Biochemist: The target is phosphoribosyl-AMP cyclohydrolase from Methanococcoides burtonii: MIDLDTLKFDGNGLIGAIAQDNRTGEVLMFAFMNREALEKTIETGIAHYWSRSRQKLWKKGESSGHMQKVHELLIDCDMDAIILKISQEGGACHTGYRSCFYRNIEGDVVGEKVFDPADVY

The starting antibody Fv, with heavy (HC) and light (LC) chains each numbered sequentially, is: VH: EVQLVESGGGLVQPGGSLRLSCAASGFKLKNFLMNWVRQAPGKGLEWVGQIRIVVSGYTTHYAESVKGRFTISRDDSKNSLYLQMNSLKTEDTAVYYCARLLRIGPEEDLWGQGTTVTVSS VL: DIVMTQTPLSLSVTPGQPASISCKSSQSLLDPFGTIELNWVLQKPGQSPQRLIYELSNRDSGVPDRFSGSGSGTDFTLKISRVEAEDVGVYYCMQNYTGYTFGQGTKLEIK

Predicted starting complex, target first:
């Protein structure tokens, strides 16, 4: 395993992270991790992120039940971004979609809705 | 080089106590959940317990066979893992390994060479 | 505690022939994500254990493709398609669904 000190966290102590469906390859979400979130993710095999808006550690799906089991971590060539290869039930997005990338640049919804947020939140 | 080295094994009488140490080199112990695994003479592997990282409160978990008698601790500043064994029984006779067992693949697990504990009267 | 039971406990194989080791768990190892938390570990003579297979069927880095894992429910199998001299040692199934539990081990020898 690489030395985690070689990762390039930004000026706020954050690194960009992509959650990708381990089975299908679908990009599900983009979020940020600090070192603490990365360490918890490695320890537990469950994705943890840093919430910029709430300024706290965030265990993905703790309240919704839509947690993400991490199978593999990939580091980009510049050491400044991470891919999490994950399995999840339900959707990555609190808006009810499988992927948070459910709109195209014209604003059309092109993603799959997999739950009603009113039933979960 | 990345390695784990156990020490502190020896001969002890039933009811006695012994403290094992595990020194990590080539990586930062603080980033990882750590385990103790033992192997009685001519027998198979038996998981003893684990200790989580500081972000997870250093919480510990133990096999039923040792619960209440063994205590795992760590000193991340010394890159060291410990196993305090109390109320030792003859069935605790084994080679004791410290191990970094990962939940994320395909990364290799890391094991020490082991230290021998003999409990006999 | 989850009990892991292996059969056979000893296996003697002619080089080049297949080998098969069975493992049964006392309960399902299927986690909430649809992953089976069953691993295979090899301890070669005089060496520390090394993991071969994780999550039922995935080989760790550097593990030859003659090793394969399979199973369902509580019944699991490790297969070696062609045994080589370097494969001698003791094979353990191991669950990491809750804690860790190893099977008794299967000693593989060359005839």
């Amino acid at each position: 395993m690489i030395d985690l000190d070689t990762l390039k966290f930004d000026g706020n102590g954050l690194i960009g992270a992509i959650a990708q469906d381990n089975r299908t390859g679908e990009v599900l979400m983009f979020a940020f991790m600090n070192r603490e979130a990365l360490e918890k993710t490695i320890e537990t095999g469950i994705a943890h992120y840093w919430s910029r808006s709430r300024q706290k550690l965030w265990k993905k799906g703790e309240s919704s039940g839509h947690m993400q089991k991490v199978h593999e971590l990939l580091i980009d060539c510049d050491m400044d971004a991470i891919i999490l290869k994950i399995s999840q039930e339900g959707g990555a997005c609190h808006t009810g979609y499988r992927s948070c990338f459910y709109r195209n640049i014209e604003g059309d919804v092109v993603g799959e809705k997999v739950f009603d947020p009113a039933d979960v939140y | 080089e990345v390695q784990l080295v156990e020490s502190g094994g020896g001969l002890v009488q039933p009811g006695g106590s012994l403290r094992l140490s595990c020194a990590a080199s080539g990586f930062k112990l603080k980033n990882f959940l750590m385990n103790w695994v033992r192997q009685a003479p001519g027998k198979g592997l038996e998981w003893v317990g684990q200790i989580r990282i500081v972000v997870s409160g250093y919480t510990t978990h133990y096999a039923e066979s040792v619960k209440g008698r063994f205590t795992i601790s760590r000193d991340d500043s010394k890159n060291s893992l410990y196993l305090q064994m109390n109320s030792l029984k003859t069935e605790d006779t084994a080679v004791y390994y410290c191990a970094r067992l990962l939940r994320i693949g395909p990364e290799e697990d890391l094991w020490g060479q082991g230290t021998t504990v003999t409990v006999s009267s | 505690d989850i009990v892991m039971t292996q059969t056979p406990l000893s296996l003697s194989v002619t080089p080049g022939q297949p080998a098969s080791i069975s493992c049964k768990s006392s309960q399902s190892l299927l986690d909430p994500f649809g992953t089976i938390e069953l691993n295979w570990v090899l301890q070669k003579p005089g060496q520390s254990p090394q993991r071969l297979i994780y999550e039922l069927s995935n080989r760790d880095s550097g593990v030859p493709d003659r090793f394969s894992g399979s199973g369902s429910g509580t019944d699991f199998t490790l297969k070696i398609s062609r045994v080589e001299a370097e494969d001698v040692g003791v094979y353990y199934c191991m669950q990491n669904y809750t804690g860790y539990t190893f099977g008794q081990g299967t000693k593989l020898e060359i005839k």

All structures and binding effects here are computed, not measured. Does HC N31D with LC P32R weaken the interaction?

Structural biologist: Yes, predicted binding is far weaker. In the starting design, HC Asn31 rests against target Leu4 and LC Pro32 grazes target Glu89. The variant has no reliable pose, so I can't tell which new charge is responsible.

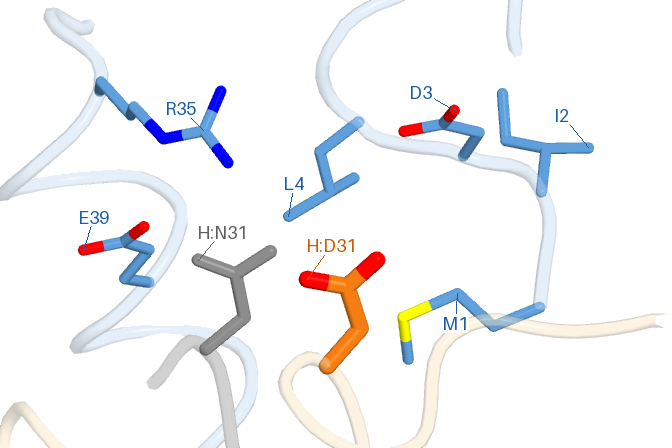
HC N31D near target Asp3, Leu4 and Glu39, with the old side chain gray, the new one orange and the target blue. Throughout, dashed lines are the polar contacts of just the one model drawn; the description keeps to bonds found in a majority of the models.

Biochemist: Briefly, what do HC V55Q, I104T and E107V with LC F33W do to binding?

Structural biologist: They impair it severely in the prediction, leaving the pose uncertain. HC Ile104 normally nestles against target Gly45, Val70, Glu72 and Leu73. A smaller, polar threonine may suit that partly hydrophobic patch poorly, but the edit isn't isolated.

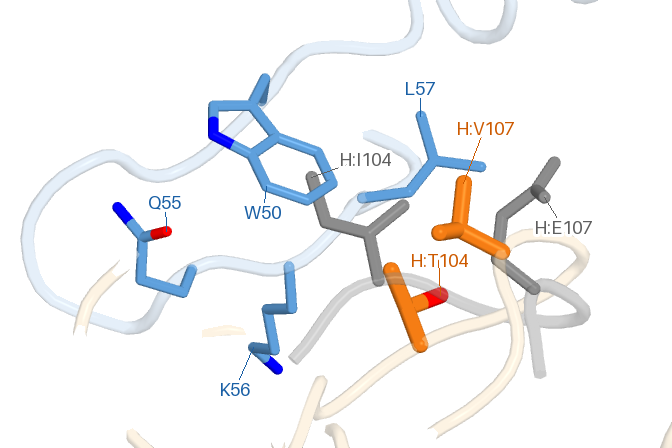
HC I104T and E107V near target Trp50, Lys56 and Leu57, with the old binder overlaid on the new pose.

Biochemist: Do LC F33Q and E37D strengthen binding?

Structural biologist: No, predicted binding stays about the same. LC Gln33 keeps the ring's contacts with target Lys69 and Ser87 but loses Ile46, Met67 and Gln68. LC Asp37 preserves the salt bridge to target Lys69, and new packing on target His71 may compensate. The starting design remains the incumbent.

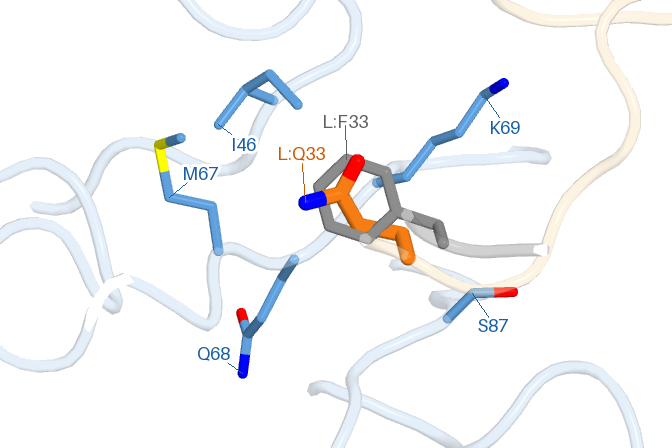
LC F33Q beside target Ile46, Met67, Lys69 and Ser87.

Biochemist: Do HC N31D, L33P, V55A and I104V weaken the interaction?

Structural biologist: Yes, greatly, by the prediction. All four original residues touch the target, HC Leu33 at target Glu43, and no dependable pose emerges without them. Proline could distort the first heavy-chain loop, though that is only an inference.

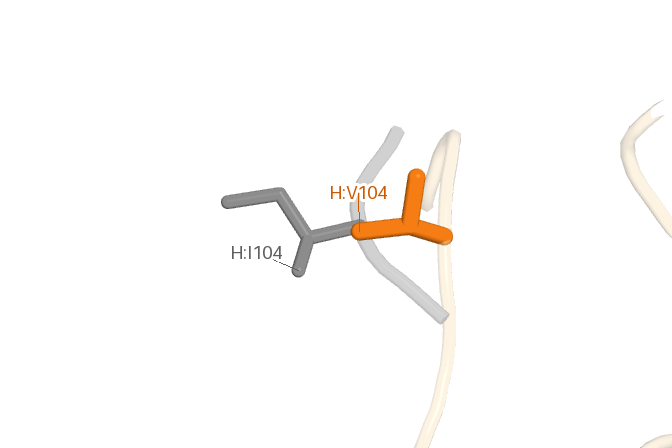
HC I104V, with the incumbent overlaid on the new pose.

Biochemist: In short, how does HC R52Y with LC F33D affect binding?

Structural biologist: It sharply impairs modelled binding. Tyrosine cannot replace the salt bridge from HC Arg52 to target Glu43, and aspartate brings charge where LC Phe33 meets target Ile46 and Met67. Either could matter, but the new contacts are uncertain.

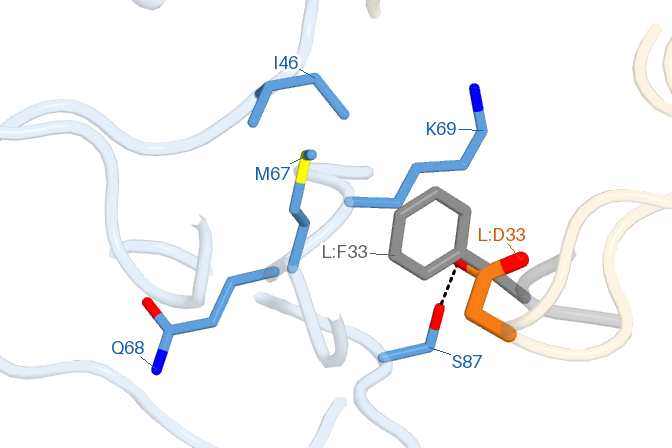
LC F33D with target Ile46, Met67 and Lys69.

Biochemist: Do HC N31K, F32W and L33R with LC P32H strengthen binding?

Structural biologist: No, it is expected to be much weaker. Three consecutive HC residues that lie against target Met1, Leu4, Ile42 and Glu43 all grow larger. Crowding is plausible, but there is no trustworthy pose to show it.

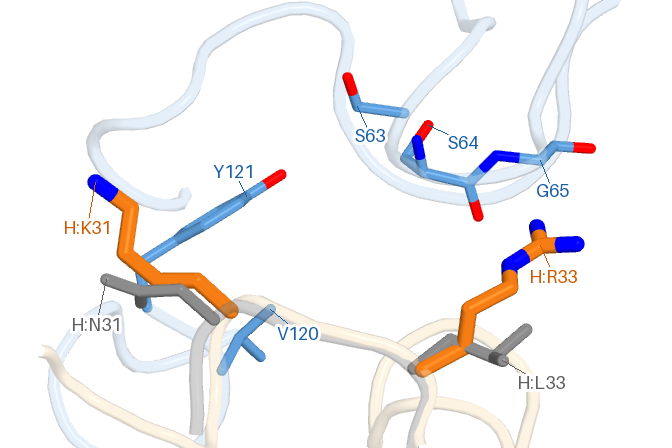
HC N31K and L33R near target Ser64, Val120 and Tyr121, with the incumbent overlaid on the new pose.

Biochemist: Do HC K28T, N31D, V55A and L110Y weaken the interaction?

Structural biologist: Yes, the prediction is far worse, with no settled pose. Losing HC Lys28 removes the salt-bridge partner of target Asp5. HC N31D also recurs, and may sit badly near the target's acidic N-terminal stretch.

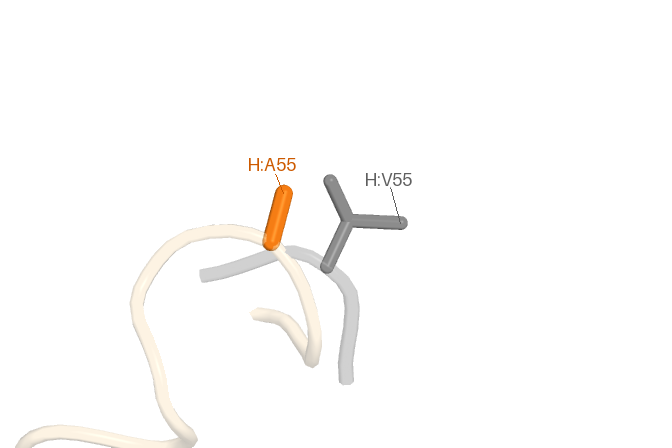
HC V55A, with the incumbent superimposed on the new pose.

Biochemist: Briefly, what about HC E107I with LC P32R?

Structural biologist: They improve predicted binding, and this variant becomes the incumbent. Where proline only brushed target Glu89, LC Arg32 forms a salt bridge, and it also hydrogen-bonds to the backbone of target Gly65. HC Ile107 keeps the contact with target Met1, now with a hydrophobic side chain. Together they apparently outweigh losing a backbone hydrogen bond from HC Gly105 to target His71 and a salt bridge from LC Glu55 to target Lys69.

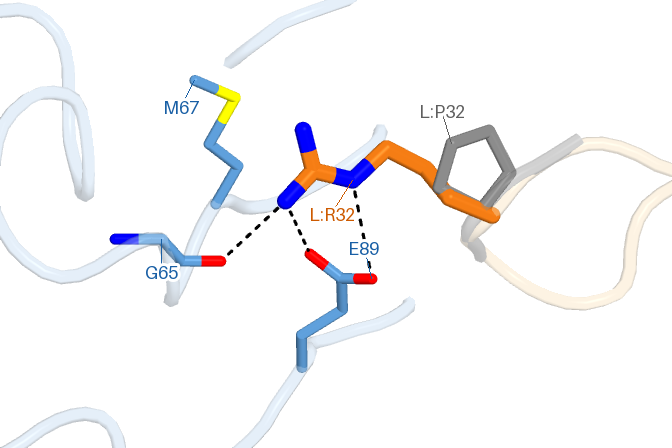
LC P32R with target Gly65, Met67 and Glu89.

Biochemist: Do HC I53L, V55S, I107K and D109S strengthen binding?

Structural biologist: No, computed binding gets far weaker. HC Leu53 keeps isoleucine's contacts and HC Ser55 adds hydrogen bonds to target Glu39, Lys40 and Glu43. However, HC Arg52 loses its salt bridge to target Glu43, HC Phe32 leaves target Ile42, and HC Lys107 puts charge back beside target Met1. Those costs may exceed the gains.

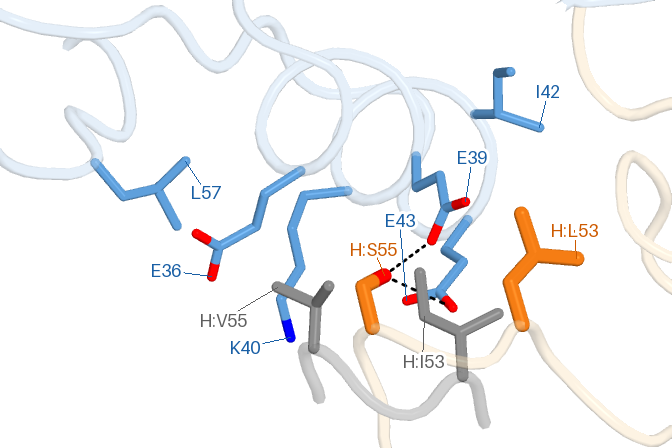
HC V55S and I53L beside target Glu39, Lys40, Ile42 and Glu43.

Biochemist: Do HC F32R and I53Y weaken the interaction?

Structural biologist: Yes, markedly in the prediction, which cannot place the antibody reliably. HC Phe32 covers hydrophobic target Met1 and Ile42, probably a poor home for arginine. Tyrosine may also be too bulky where HC Ile53 meets target Glu39 and Glu43.

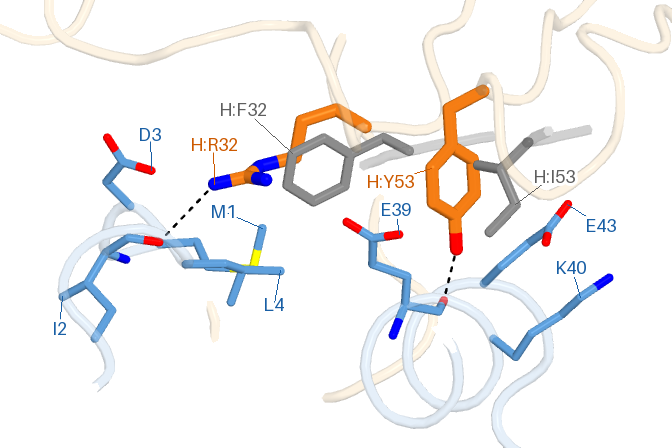
HC I53Y and F32R with target Met1, Leu4, Glu39 and Glu43.

Biochemist: In brief, how does HC R52E with LC F33N and E55Q fare?

Structural biologist: Predicted binding suffers badly, and the pose is unresolved. HC Glu52 would face target Glu43 with a like charge. The LC edits also remove an aromatic ring and alter a hydrogen-bond partner of target His71, so repulsion is just one candidate.

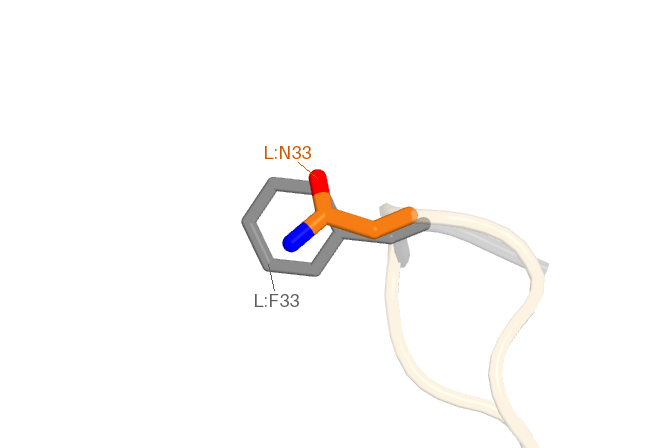
LC F33N, with the incumbent overlaid on the new pose.

Biochemist: Do HC L33Y, S56Y and L102W with LC F33T strengthen binding?

Structural biologist: No, modelled binding is much weaker. The small HC Ser56 hydrogen-bonds to target Lys40 and Glu43, and tyrosine may not fit there. With three new aromatic residues and no credible pose, the cause stays open.

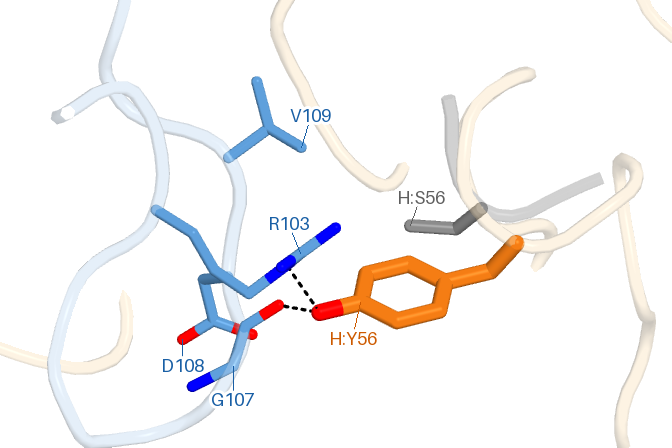
HC S56Y near target Arg103, Asp108 and Val109, with the incumbent overlaid on the new pose.

Biochemist: Do HC V55H and G105Q with LC F33V weaken the interaction?

Structural biologist: Yes, they are predicted to weaken it. HC His55 gains a hydrogen bond to target Glu39, and HC Gln105 a backbone one to target His71. But LC Val33 loses the ring's contacts with target Ile46, Ser87 and Glu89, and HC Ser56 loses its bond to target Lys40. Since LC Gln33 was tolerated earlier, ring loss alone may not explain this.

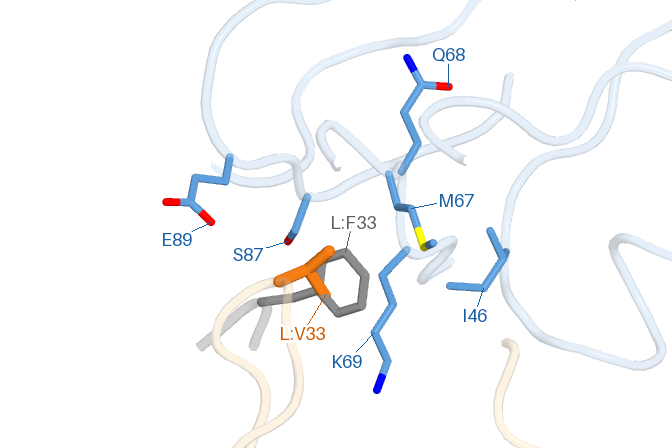
LC F33V among target Ile46, Met67, Lys69, Ser87 and Glu89.

Biochemist: Briefly, what do LC F33Y and E37K do?

Structural biologist: They strongly impair expected binding. LC Glu37 pairs with target Lys69, so lysine probably turns attraction into repulsion. The pose is too uncertain to confirm that or to clear the tyrosine.

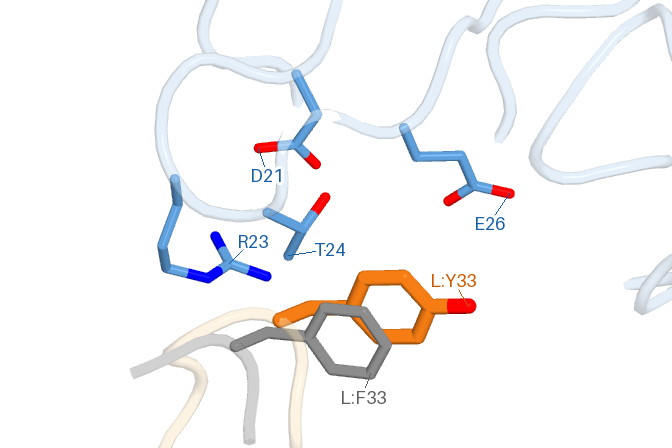
LC F33Y near target Asp21, Arg23 and Glu26, with the incumbent overlaid on the new pose.

Biochemist: Does HC S56W with LC D31Q and R32S strengthen binding?

Structural biologist: No, predicted binding falls steeply, without a clear pose. The LC edits remove the charges that pair with target Lys69 and Glu89, while tryptophan adds bulk where HC Ser56 bonds to the target helix. Any of them could contribute.

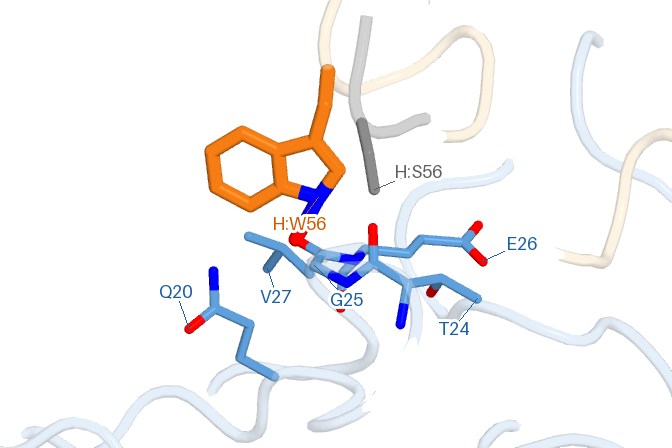
HC S56W near target Gln20, Thr24 and Glu26, with the incumbent overlaid on the new pose.

Biochemist: Do HC N31Y and P106A with LC E37N weaken the interaction?

Structural biologist: No, the predicted interaction tightens, and all three carry forward. HC Tyr31 keeps asparagine's contact with target Leu4, adds packing on target Asp5 and Glu39, and hydrogen-bonds to target Asp5 and Arg35. HC Ala106 still touches target Glu72 and gains a backbone hydrogen bond with target His71, plausibly because alanine has the amide hydrogen proline lacks. LC Asn37 trades the salt bridge to target Lys69 for a hydrogen bond. No edit can take sole credit.

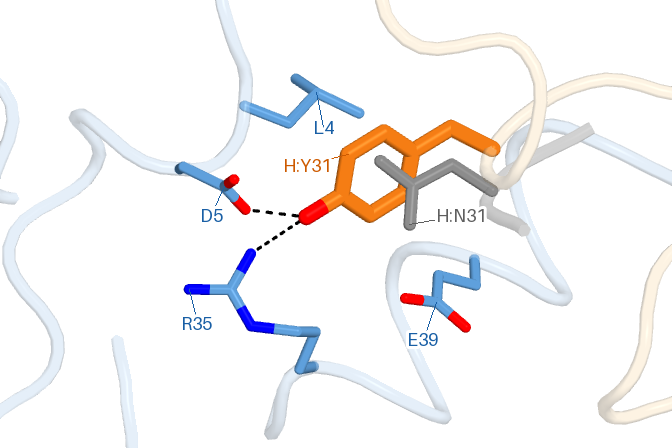
HC N31Y with target Leu4, Asp5, Arg35 and Glu39.

Biochemist: In short, how do HC K30R, L33K, V55A and L102M affect binding?

Structural biologist: They improve it slightly in the prediction, giving a new incumbent. HC Arg30 forms a salt bridge with target Glu39, where lysine merely grazed target Asp5. HC Ala55 gives up target Glu36 but gains a backbone hydrogen bond to target Lys40. HC Lys33 leans on target Glu43 as leucine did, and HC Met102 makes little contact. HC V55A appeared in two poor variants, so its context evidently matters.

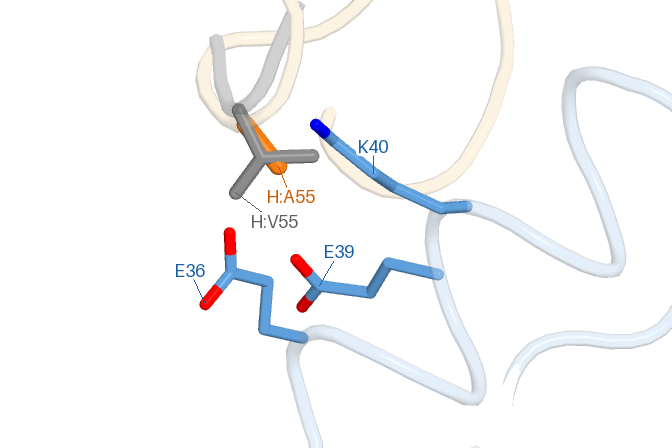
HC V55A beside target Glu36, Glu39 and Lys40.

Biochemist: Does HC Y31M with LC R32N and F33W strengthen binding?

Structural biologist: No, computed binding is about the same, so the incumbent stays. HC Met31 keeps the packing on target Leu4 and Glu39 without the hydrogen bond to Asp5, and LC Asn32 loses the bonds to target Gly65 and Glu89. LC Trp33 may compensate by hydrogen-bonding to the backbone of target Met67.

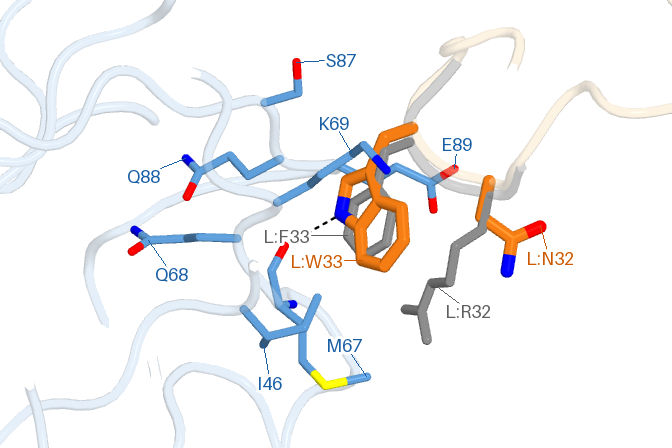
LC F33W and R32N with target Ile46, Met67, Lys69 and Glu89.

Biochemist: Which design is best overall?

Structural biologist: The one carrying HC K30R, N31Y, L33K, V55A, L102M, P106A and E107I with LC P32R and E37N. It has a confidently modelled interface and is predicted to bind far better than the start: VH: EVQLVESGGGLVQPGGSLRLSCAASGFKLRYFKMNWVRQAPGKGLEWVGQIRIVASGYTTHYAESVKGRFTISRDDSKNSLYLQMNSLKTEDTAVYYCARLMRIGAIEDLWGQGTTVTVSS VL: DIVMTQTPLSLSVTPGQPASISCKSSQSLLDRFGTINLNWVLQKPGQSPQRLIYELSNRDSGVPDRFSGSGSGTDFTLKISRVEAEDVGVYYCMQNYTGYTFGQGTKLEIK

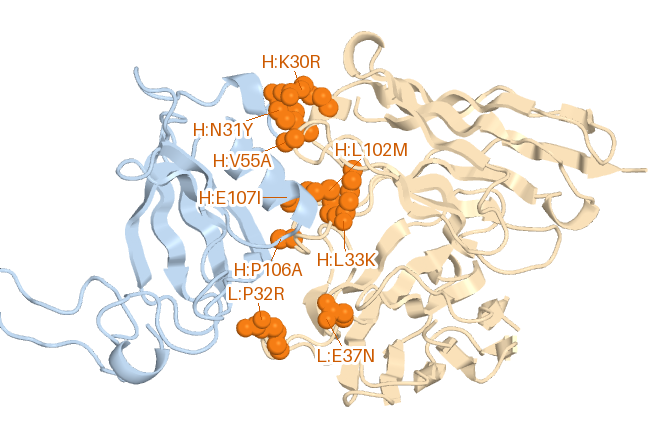
The final complex, with the target pale blue, the binder pale orange and side chains that differ from the start as orange spheres.

Biochemist: What does this target want from a binder?

Structural biologist: The predictions favor basic side chains facing its acids: HC Lys28 at target Asp3 and Asp5, HC Arg30 at target Glu39, HC Arg52 at target Glu43, and, less strictly, LC Arg32 at target Glu89. Target Lys69 suits acidic or neutral polar partners, such as LC Asp31 and Asn37.

They also favor hydrophobic packing from HC Phe32 and Ile107 around target Met1, and from HC Ile104 around target Val70 and Leu73. HC position 31 suits tyrosine or methionine, and HC Ala106 offers a backbone bond to target His71. LC position 33 accepts phenylalanine, tryptophan or glutamine, at least in some combinations.

They disfavor variants with aspartate at HC 31, bulky rings at HC 56, a replaced HC Arg52 or Ile104, or lysine at LC 37. Every variant combines edits, so each of these preferences is an inference.